# Nanobody substitutions against a halobacterial DUF7344 protein

Target, a DUF7344 domain-containing protein from Halobacteria: MTTETSNAESRTGTDSLPANTIFELLLDDQRRDALQYLSGKVGAVALEDLVAQVALRDGEASGTRVDAITAGFRHNHLPKLIDAAVVRYDTDAGTVERRPEAAALDPFLQLARRYEP

Starting nanobody: QVQLVETGGGLVQAGGSLRLSCAASGNSLIIIAAGWYRQAPGKQRELVAAIDIDGGASYADSVQGRFTISRDNAKNAVYLQMNSLTPEDTAVYFCNALIIPVLRRGRPKSYWGQGTQVTVSS

Co-folded model of the target and the binder:
């Protein structure tokens, strides 16, 4: 995971996300599951792999359920995550990659993981 | 079972102040983040203030400088101090919190309070 170069360098790793952004991003179970999965990965992952992992956390991996989760990510969750600048999506490759700005979420995600069964 | 209970709403004259409280019932809870929403009749619900576990706060433009969100982790409570109220602040106010059930060891869940009415008279 390298430092992002498309924005001014003074913003990478030194600014935290606003509290309302953190709150809203973490409210949805599937968005939290996706962010947790991405936090353990180096580099980009295929959207279908991300969705498969989210479906496993829900306890259901039927084709209909996976299709519904995929649609939710394409139309709702990815746009929110991209707009908050915590992930990027490569439309040609079909991949999602965590951006350095997502580090602001790590303390919350780690806390949540500590108390999972 | 976790419940959020809001108190502190009511009727106040314009220019007055109210303090809303949102307390989570239950033992061994961690409030990761919380927010206050409001909904006036005929309008969409809007987030007016949010606070994270470290105490970082954000506010809607319409309340910036007049409202202050705070938290007391020992009491499992989140507060909204509302000053310089105007009739446009009249709404039902809802607390929403993302909570970890520490003793049960579970995934974080989002909880909503029942709402408390705030009415600001001219």
């Amino acid at each position: 995971m390298t430092t992002e170069t498309s924005n001014a360098e003074s913003r990478t790793g030194t600014d935290s996300l606003p509290a309302n952004t953190i709150f809203e991003l973490l409210l949805d179970d599937q968005r939290r599951d996706a962010l947790q999965y991405l936090s353990g990965k180096v580099g980009a992952v295929a959207l279908e792999d991300l969705v498969a992992q989210v479906a496993l956390r829900d306890g259901e991996a039927s084709g209909t359920r996976v299709d519904a989760i995929t649609a939710g990510f394409r139309h709702n969750h990815l746009p929110k995550l991209i707009d908050a600048a915590v992930v990027r999506y490569d439309t040609d490759a079909g991949t999602v990659e965590r951006r350095p700005e997502a580090a602001a979420l790590d303390p919350f995600l780690q806390l949540a993981r500590r108390y999972e069964p | 079972q976790v419940q959020l209970v809001e108190t502190g709403g009511g009727l106040v004259q314009a220019g007055g102040s109210l303090r809303l409280s949102c307390a989570a019932s239950g033992n061994s809870l961690i409030i990761i983040a919380a927010g206050w929403y409001r909904q006036a009749p005929g309008k969409q619900r809007e987030l007016v203030a949010a606070i994270d576990i470290d105490g970082g706060a954000s506010y809607a433009d319409s309340v910036q400088g007049r409202f202050t969100i705070s938290r007391d982790n020992a009491k499992n409570a989140v507060y909204l101090q509302m000053n310089s109220l105007t009739p446009e602040d009249t709404a039902v106010y809802f607390c929403n919190a993302l909570i970890i059930p520490v003793l049960r060891r579970g995934r974080p869940k989002s909880y909503w309070g029942q709402g408390t009415q705030v009415t600001v008279s001219s």

The target site is largely helical. Its hydrophobic residues F23, L26, L27, F108, L111 and Y115 are accompanied by charged ones, including D28, D29, R32, D33 and R57. All structures and binding effects here are computed, not measured.

Numbering is sequential along each chain rather than by an antibody scheme. Substituted residues belong to the binder, and the residues they contact belong to the target. Each mutant is made from, and compared with, the baseline: the best design so far.

## A50K+G56L

In CDR2, A50 rests on target N20 and F23, while G56 grazes A19. What happens when both grow?

Result: Predicted binding is far weaker, and the starting design remains the baseline. The mutant cannot be placed reliably, so its contacts are unknown. A long, charged lysine may fit poorly beside F23, though the leucine could also contribute.

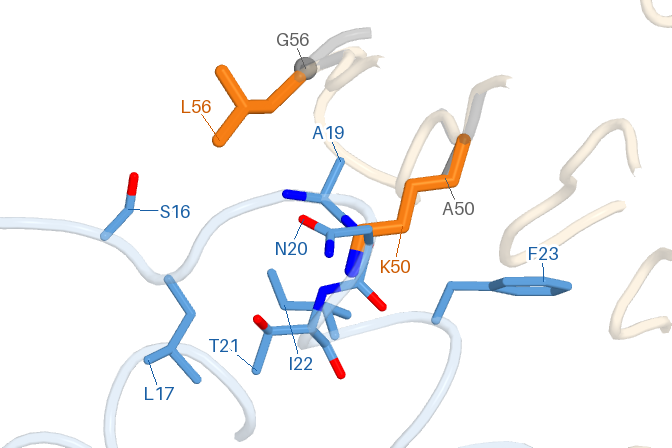
A50K+G56L laid onto the earlier pose near target A19, N20 and F23, with old side chains gray, new ones orange and target residues blue. Here and below, any dashes link polar atoms that lie close in one sampled model; the text counts only contacts that most of the models share.

## I51V+G106Y

I51 brushes target A19, and G106 in CDR3 shares a backbone hydrogen bond with Y115. How do valine and tyrosine fare?

Result: The pair is computed to be unfavorable. V51 still brushes A19, but Y106 loses the hydrogen bond, and binder R105 loses one to target R114. Glycine may permit a loop shape that tyrosine resists.

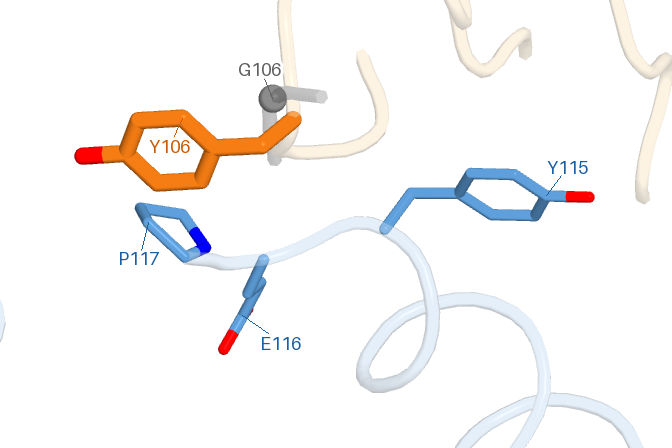
G106Y beside target Y115, E116 and P117.

## V102I

V102 in CDR3 lies against target Y115. Does an extra carbon matter?

Result: Predicted binding is about the same, so valine stays. Isoleucine meets the same ring, apparently adding little.

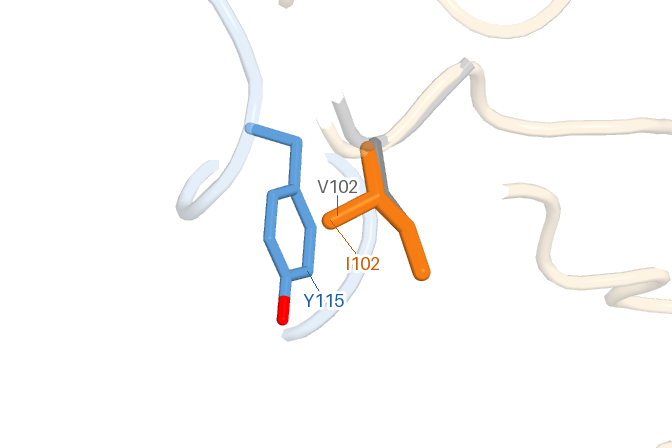
V102I at target Y115, with the old binder laid onto the new pose.

## A33I

A33 in CDR1 contacts target F23. What does a larger, branched side chain do here?

Result: Predicted binding is stronger, and A33I joins the baseline. I33 reaches F23, L26 and L27, probably burying more hydrophobic surface. The pose shifts: binder Y37 moves from F23 to L27, binder D52 and S58 gain F23, and binder I30 and I32 lose their packing against L111 and F108, respectively.

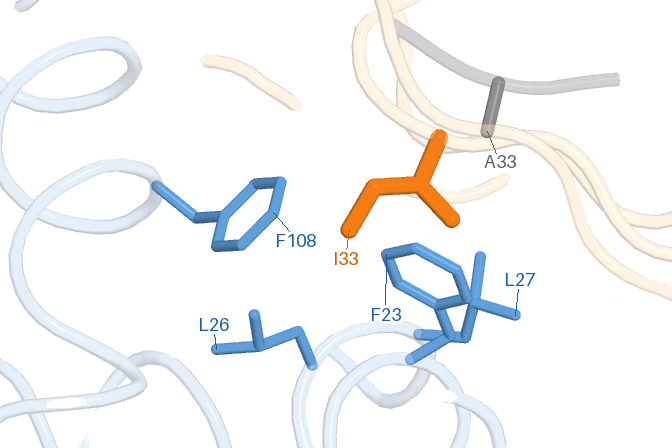
A33I among target F23, L26, L27 and F108.

## I33L+P108L+S110N

I33 contacts target F23, L26 and L27. In CDR3, P108 touches A112 and hydrogen-bonds through its backbone to R32, while S110 bonds to L27, D29 and R32. What follows from replacing all three?

Result: The combination is computed to be highly unfavorable and is dropped. L33 loses L27, and N110 lacks serine's bond to R32, although L108 adds packing there. Leucine's different branching may suit position 33 less well, but the effects cannot be separated.

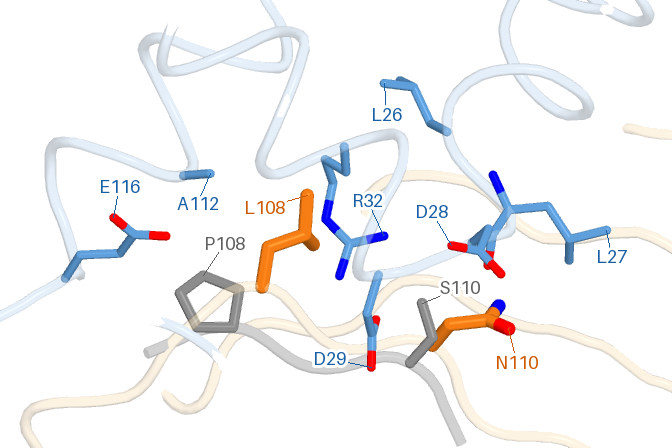
S110N and P108L near target L27, D29, R32 and A112.

## G56S+S110N

G56 now skims target F23, and S110 hydrogen-bonds to L27, D29 and R32. How does this pairing compare?

Result: The mutant has stronger predicted binding and becomes the baseline. S56 still only skims F23. N110 rests against L27 and D28 and hydrogen-bonds to R32 and the backbones of D28 and D29. Its longer amide side chain plausibly suits this polar patch, though neither substitution is tested alone.

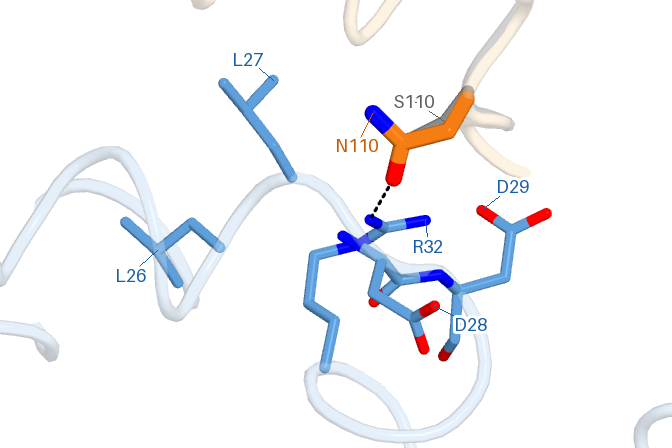
S110N beside target L27, D28, D29 and R32.

## D52E+R107P

D52 in CDR2 contacts target F23 and F108. R107 in CDR3 forms a salt bridge with D33 and bonds to the backbone of the like-charged R57. What do glutamate and proline change?

Result: Binding is predicted to be much weaker. P107 loses those interactions, E52 trades F23 for A19, and binder I33 leaves L26 and L27. Proline's rigidity or glutamate's length may unsettle the fit.

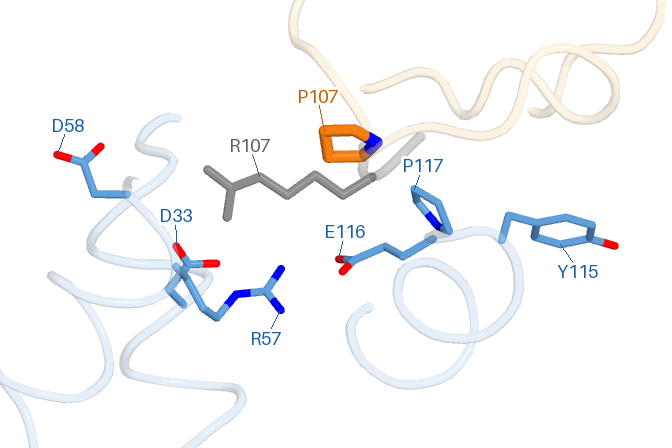
R107P with target D33, R57 and E116.

## N96E+R105K

In CDR3, N96 sits against target L27, while R105 lightly touches Y115, E116 and P117. What is the effect of glutamate and lysine?

Result: This pair is computed to be strongly unfavorable. E96 contacts F23 and L27, and K105 meets Y115, but binder I33 loses L26 and L27, and binder Y37 loses L27. Placing a charge against hydrophobic surface is a likely cost.

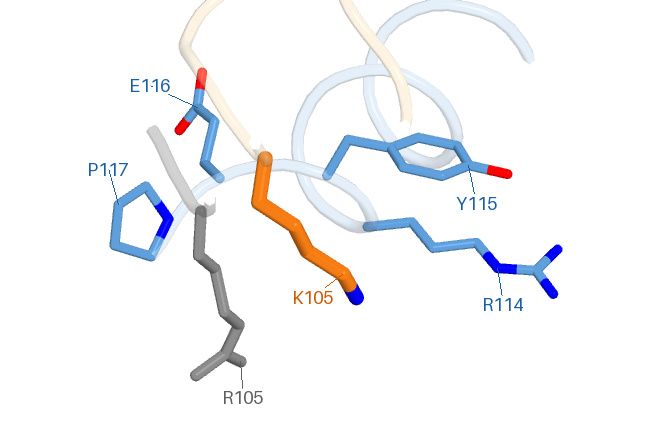
R105K near target Y115, E116 and P117.

## Y59N+N110K

Y59 in CDR2 grazes target N20, and N110 hydrogen-bonds to D28, D29 and R32. How does replacing both turn out?

Result: Predicted binding is far weaker. N59 remains peripheral, whereas K110 keeps only a contact with L27, and binder I33 again loses L26 and L27. Lysine probably cannot reproduce the amide's hydrogen bonds, and it may be repelled by target R32.

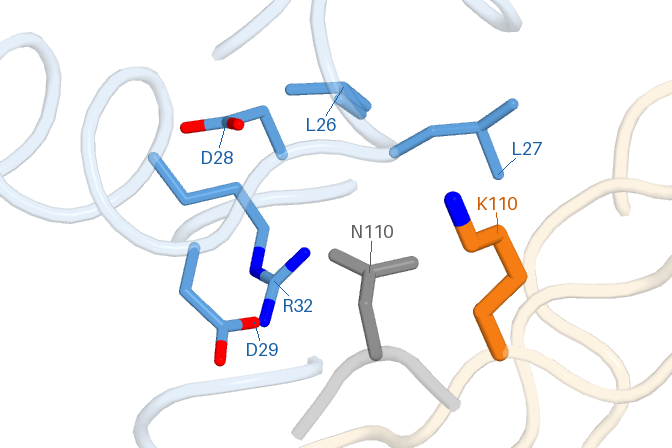
N110K beside target L27, D28, D29 and R32.

## I32V+S58Y+Y59I

I32 in CDR1 brushes target L111 and A112. In CDR2, S58 contacts A19 and F23 and hydrogen-bonds to N20, which Y59 grazes. What do these three substitutions do?

Result: The mutant shows weaker predicted binding. V32 settles against L111, but Y58 loses the N20 hydrogen bond and I59 has no lasting contact. Tyrosine may be too bulky for serine's place.

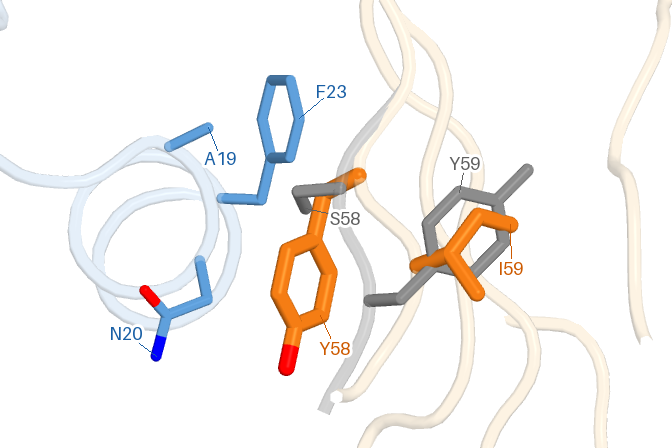
S58Y and Y59I near target A19, N20 and F23.

## I53M

I53 in CDR2 only just reaches target L111. Does flexible methionine make a difference?

Result: Predicted binding hardly changes, and the baseline stands. M53 is equally marginal, which likely explains the tolerance.

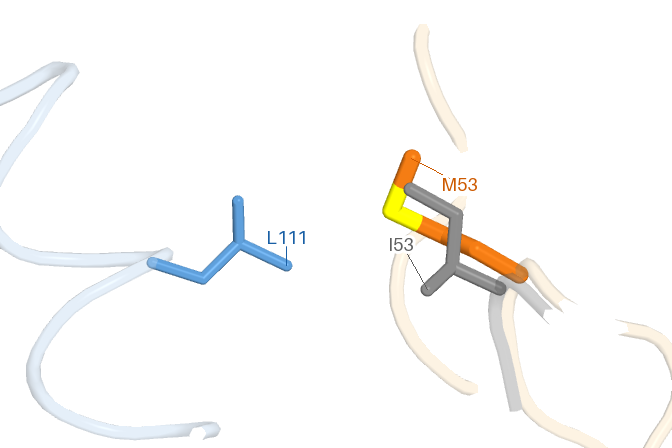
I53M near target L111.

## I33T

I33 spans target F23, L26 and L27. How does threonine, also branched, perform?

Result: The substitution is computed to be unfavorable. T33 keeps only F23, and several other contacts revert to the pattern seen with alanine. Smaller and more polar, threonine seems unable to cover the patch.

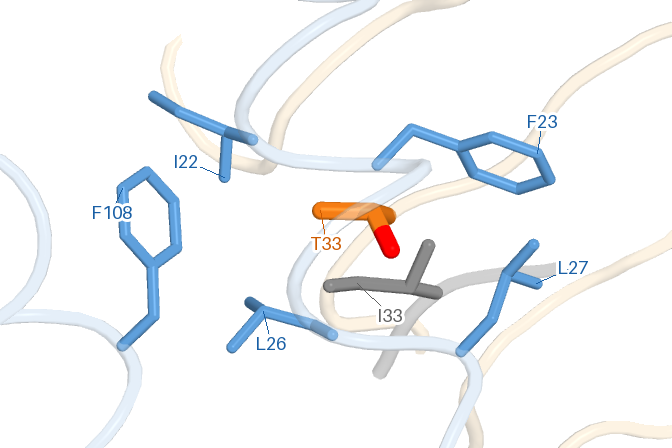
I33T among target F23, L26, L27 and F108.

## I53M+D54F+P108A

I53 grazes target L111, and its neighbor D54 has no stable contact. P108 touches A112 and bonds through its backbone to R32. What happens when they change together?

Result: Predicted binding is stronger, and all three enter the baseline. Their contacts stay the same, although binder V102 gains packing against Y115. I53M alone is neutral, which points toward the other substitutions or the combination, but the contacts do not clearly explain the gain.

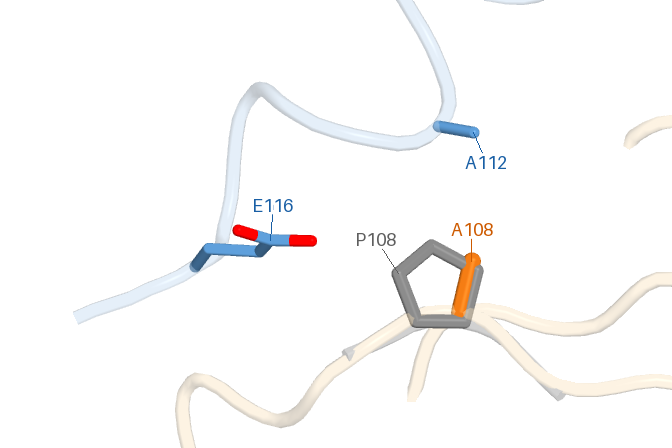
P108A near target A112 and E116.

## A57T+L103A+R107A

Neither A57 in CDR2 nor L103 in CDR3 contacts the target steadily. R107 pairs with target D33 and lies against R57 and E116. How does this mutant compare?

Result: Computed binding is essentially unchanged, and the baseline holds. T57 grazes A19 and F23, and A103 stays clear. The salt bridge disappears, perhaps offset by less repulsion from target R57 and a new backbone hydrogen bond between binder A108 and target A112.

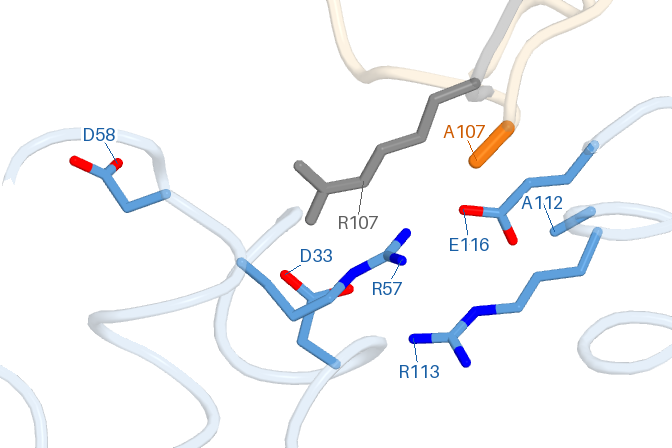
R107A with target D33, R57, A112 and E116.

## A57T+I100V+R107A

A57 lacks a steady partner, I100 in CDR3 leans on target Y115, and R107 pairs with D33. What does this combination do?

Result: It is computed to be neutral and is not kept. V100 retains Y115, A107 rests on E116, and binder A108 again bonds to A112, suggesting the same trade.

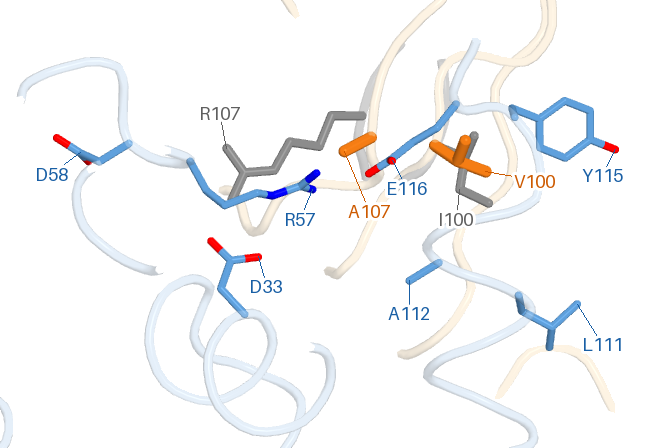
R107A and I100V near target D33, R57, Y115 and E116.

## I100V+R107A

I100 contacts target Y115, and R107 contacts D33, R57 and E116. What if only these two change?

Result: Predicted binding stays level with the baseline, which is retained. V100 and A107 make the same contacts as in the previous mutant, so A57T appears to contribute little.

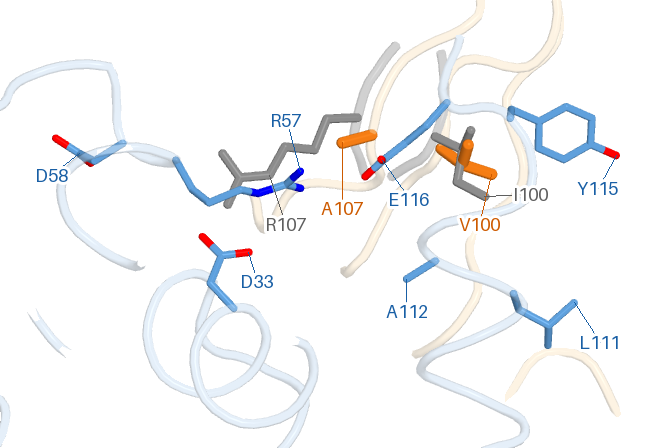
I100V+R107A with target D33, R57, A112 and Y115.

## I100V

I100 lies against target Y115. What does shortening it do on its own?

Result: There is no appreciable change in predicted binding, and isoleucine stays. Valine still reaches the ring, so the extra carbon seems dispensable.

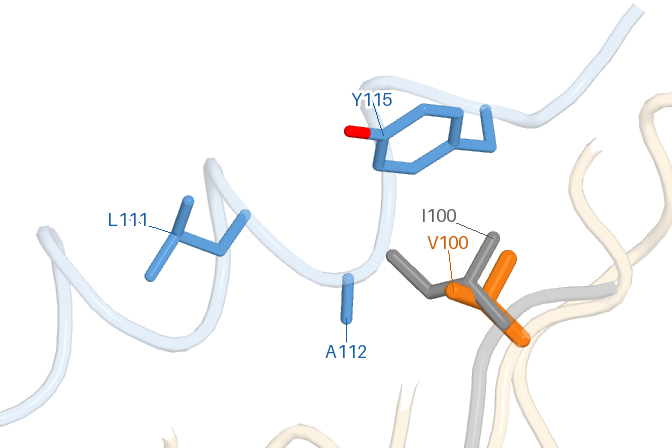
I100V beside target L111, A112 and Y115.

## I100V+L103A

I100 touches target Y115, while L103 has no persistent partner. What comes of trimming both?

Result: The pair is computed to be neutral and is not carried forward. V100 keeps Y115, which binder R105 now also contacts. A103 has no steady contact, so little interface is likely lost.

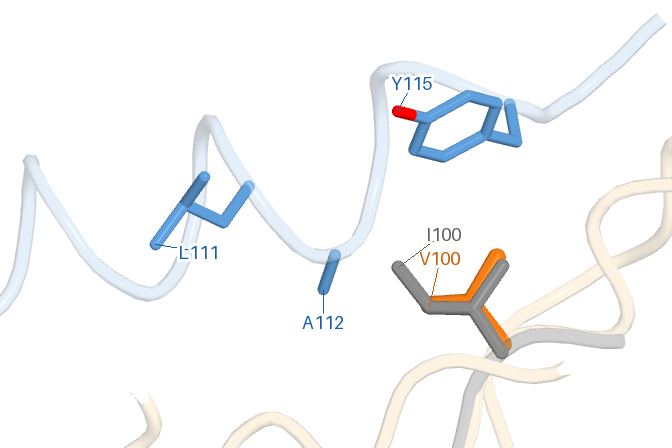
I100V near target L111, A112 and Y115.

## What the predictions favor

The best design carries A33I+I53M+D54F+G56S+P108A+S110N. Its interface is modelled with confidence, and its predicted binding is far stronger than the starting nanobody's.

Final sequence: QVQLVETGGGLVQAGGSLRLSCAASGNSLIIIIAGWYRQAPGKQRELVAAIDMFGSASYADSVQGRFTISRDNAKNAVYLQMNSLTPEDTAVYFCNALIIPVLRRGRAKNYWGQGTQVTVSS

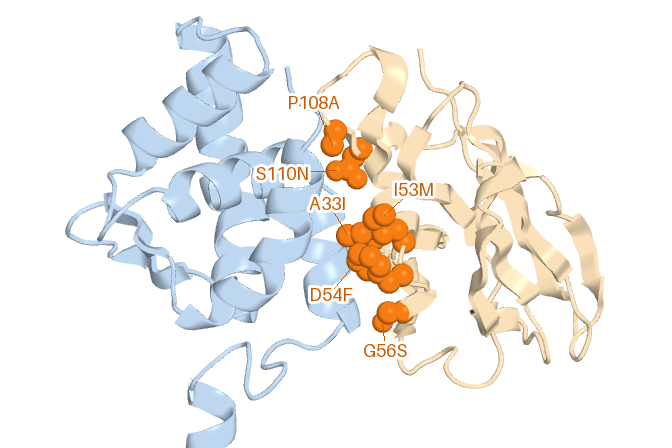
The final complex, with the target pale blue, the binder pale orange and the side chains that differ from the start as orange spheres.

The predictions favor a hydrophobic center over target F23, L26 and L27. Isoleucine at binder position 33 outperforms alanine and threonine there, with binder Y37, A50, D52 and N96 sharing the patch. Alongside it, the favored designs have neutral, hydrogen-bonding asparagine at binder 110, facing target D28, D29 and R32, and small residues at binder 50 and 58.

Target Y115 accepts either valine or isoleucine at binder 100 and 102, and the salt bridge from binder R107 appears expendable when alanine replaces it. Binder M53, F54 and A108 are supported only as a group.

The predictions argue against changes that pull binder I33 off target L26 and L27. On evidence from combined substitutions only, they also discourage charges at binder 50, 96 and 110, tyrosine at 58 or 106, and proline at 107.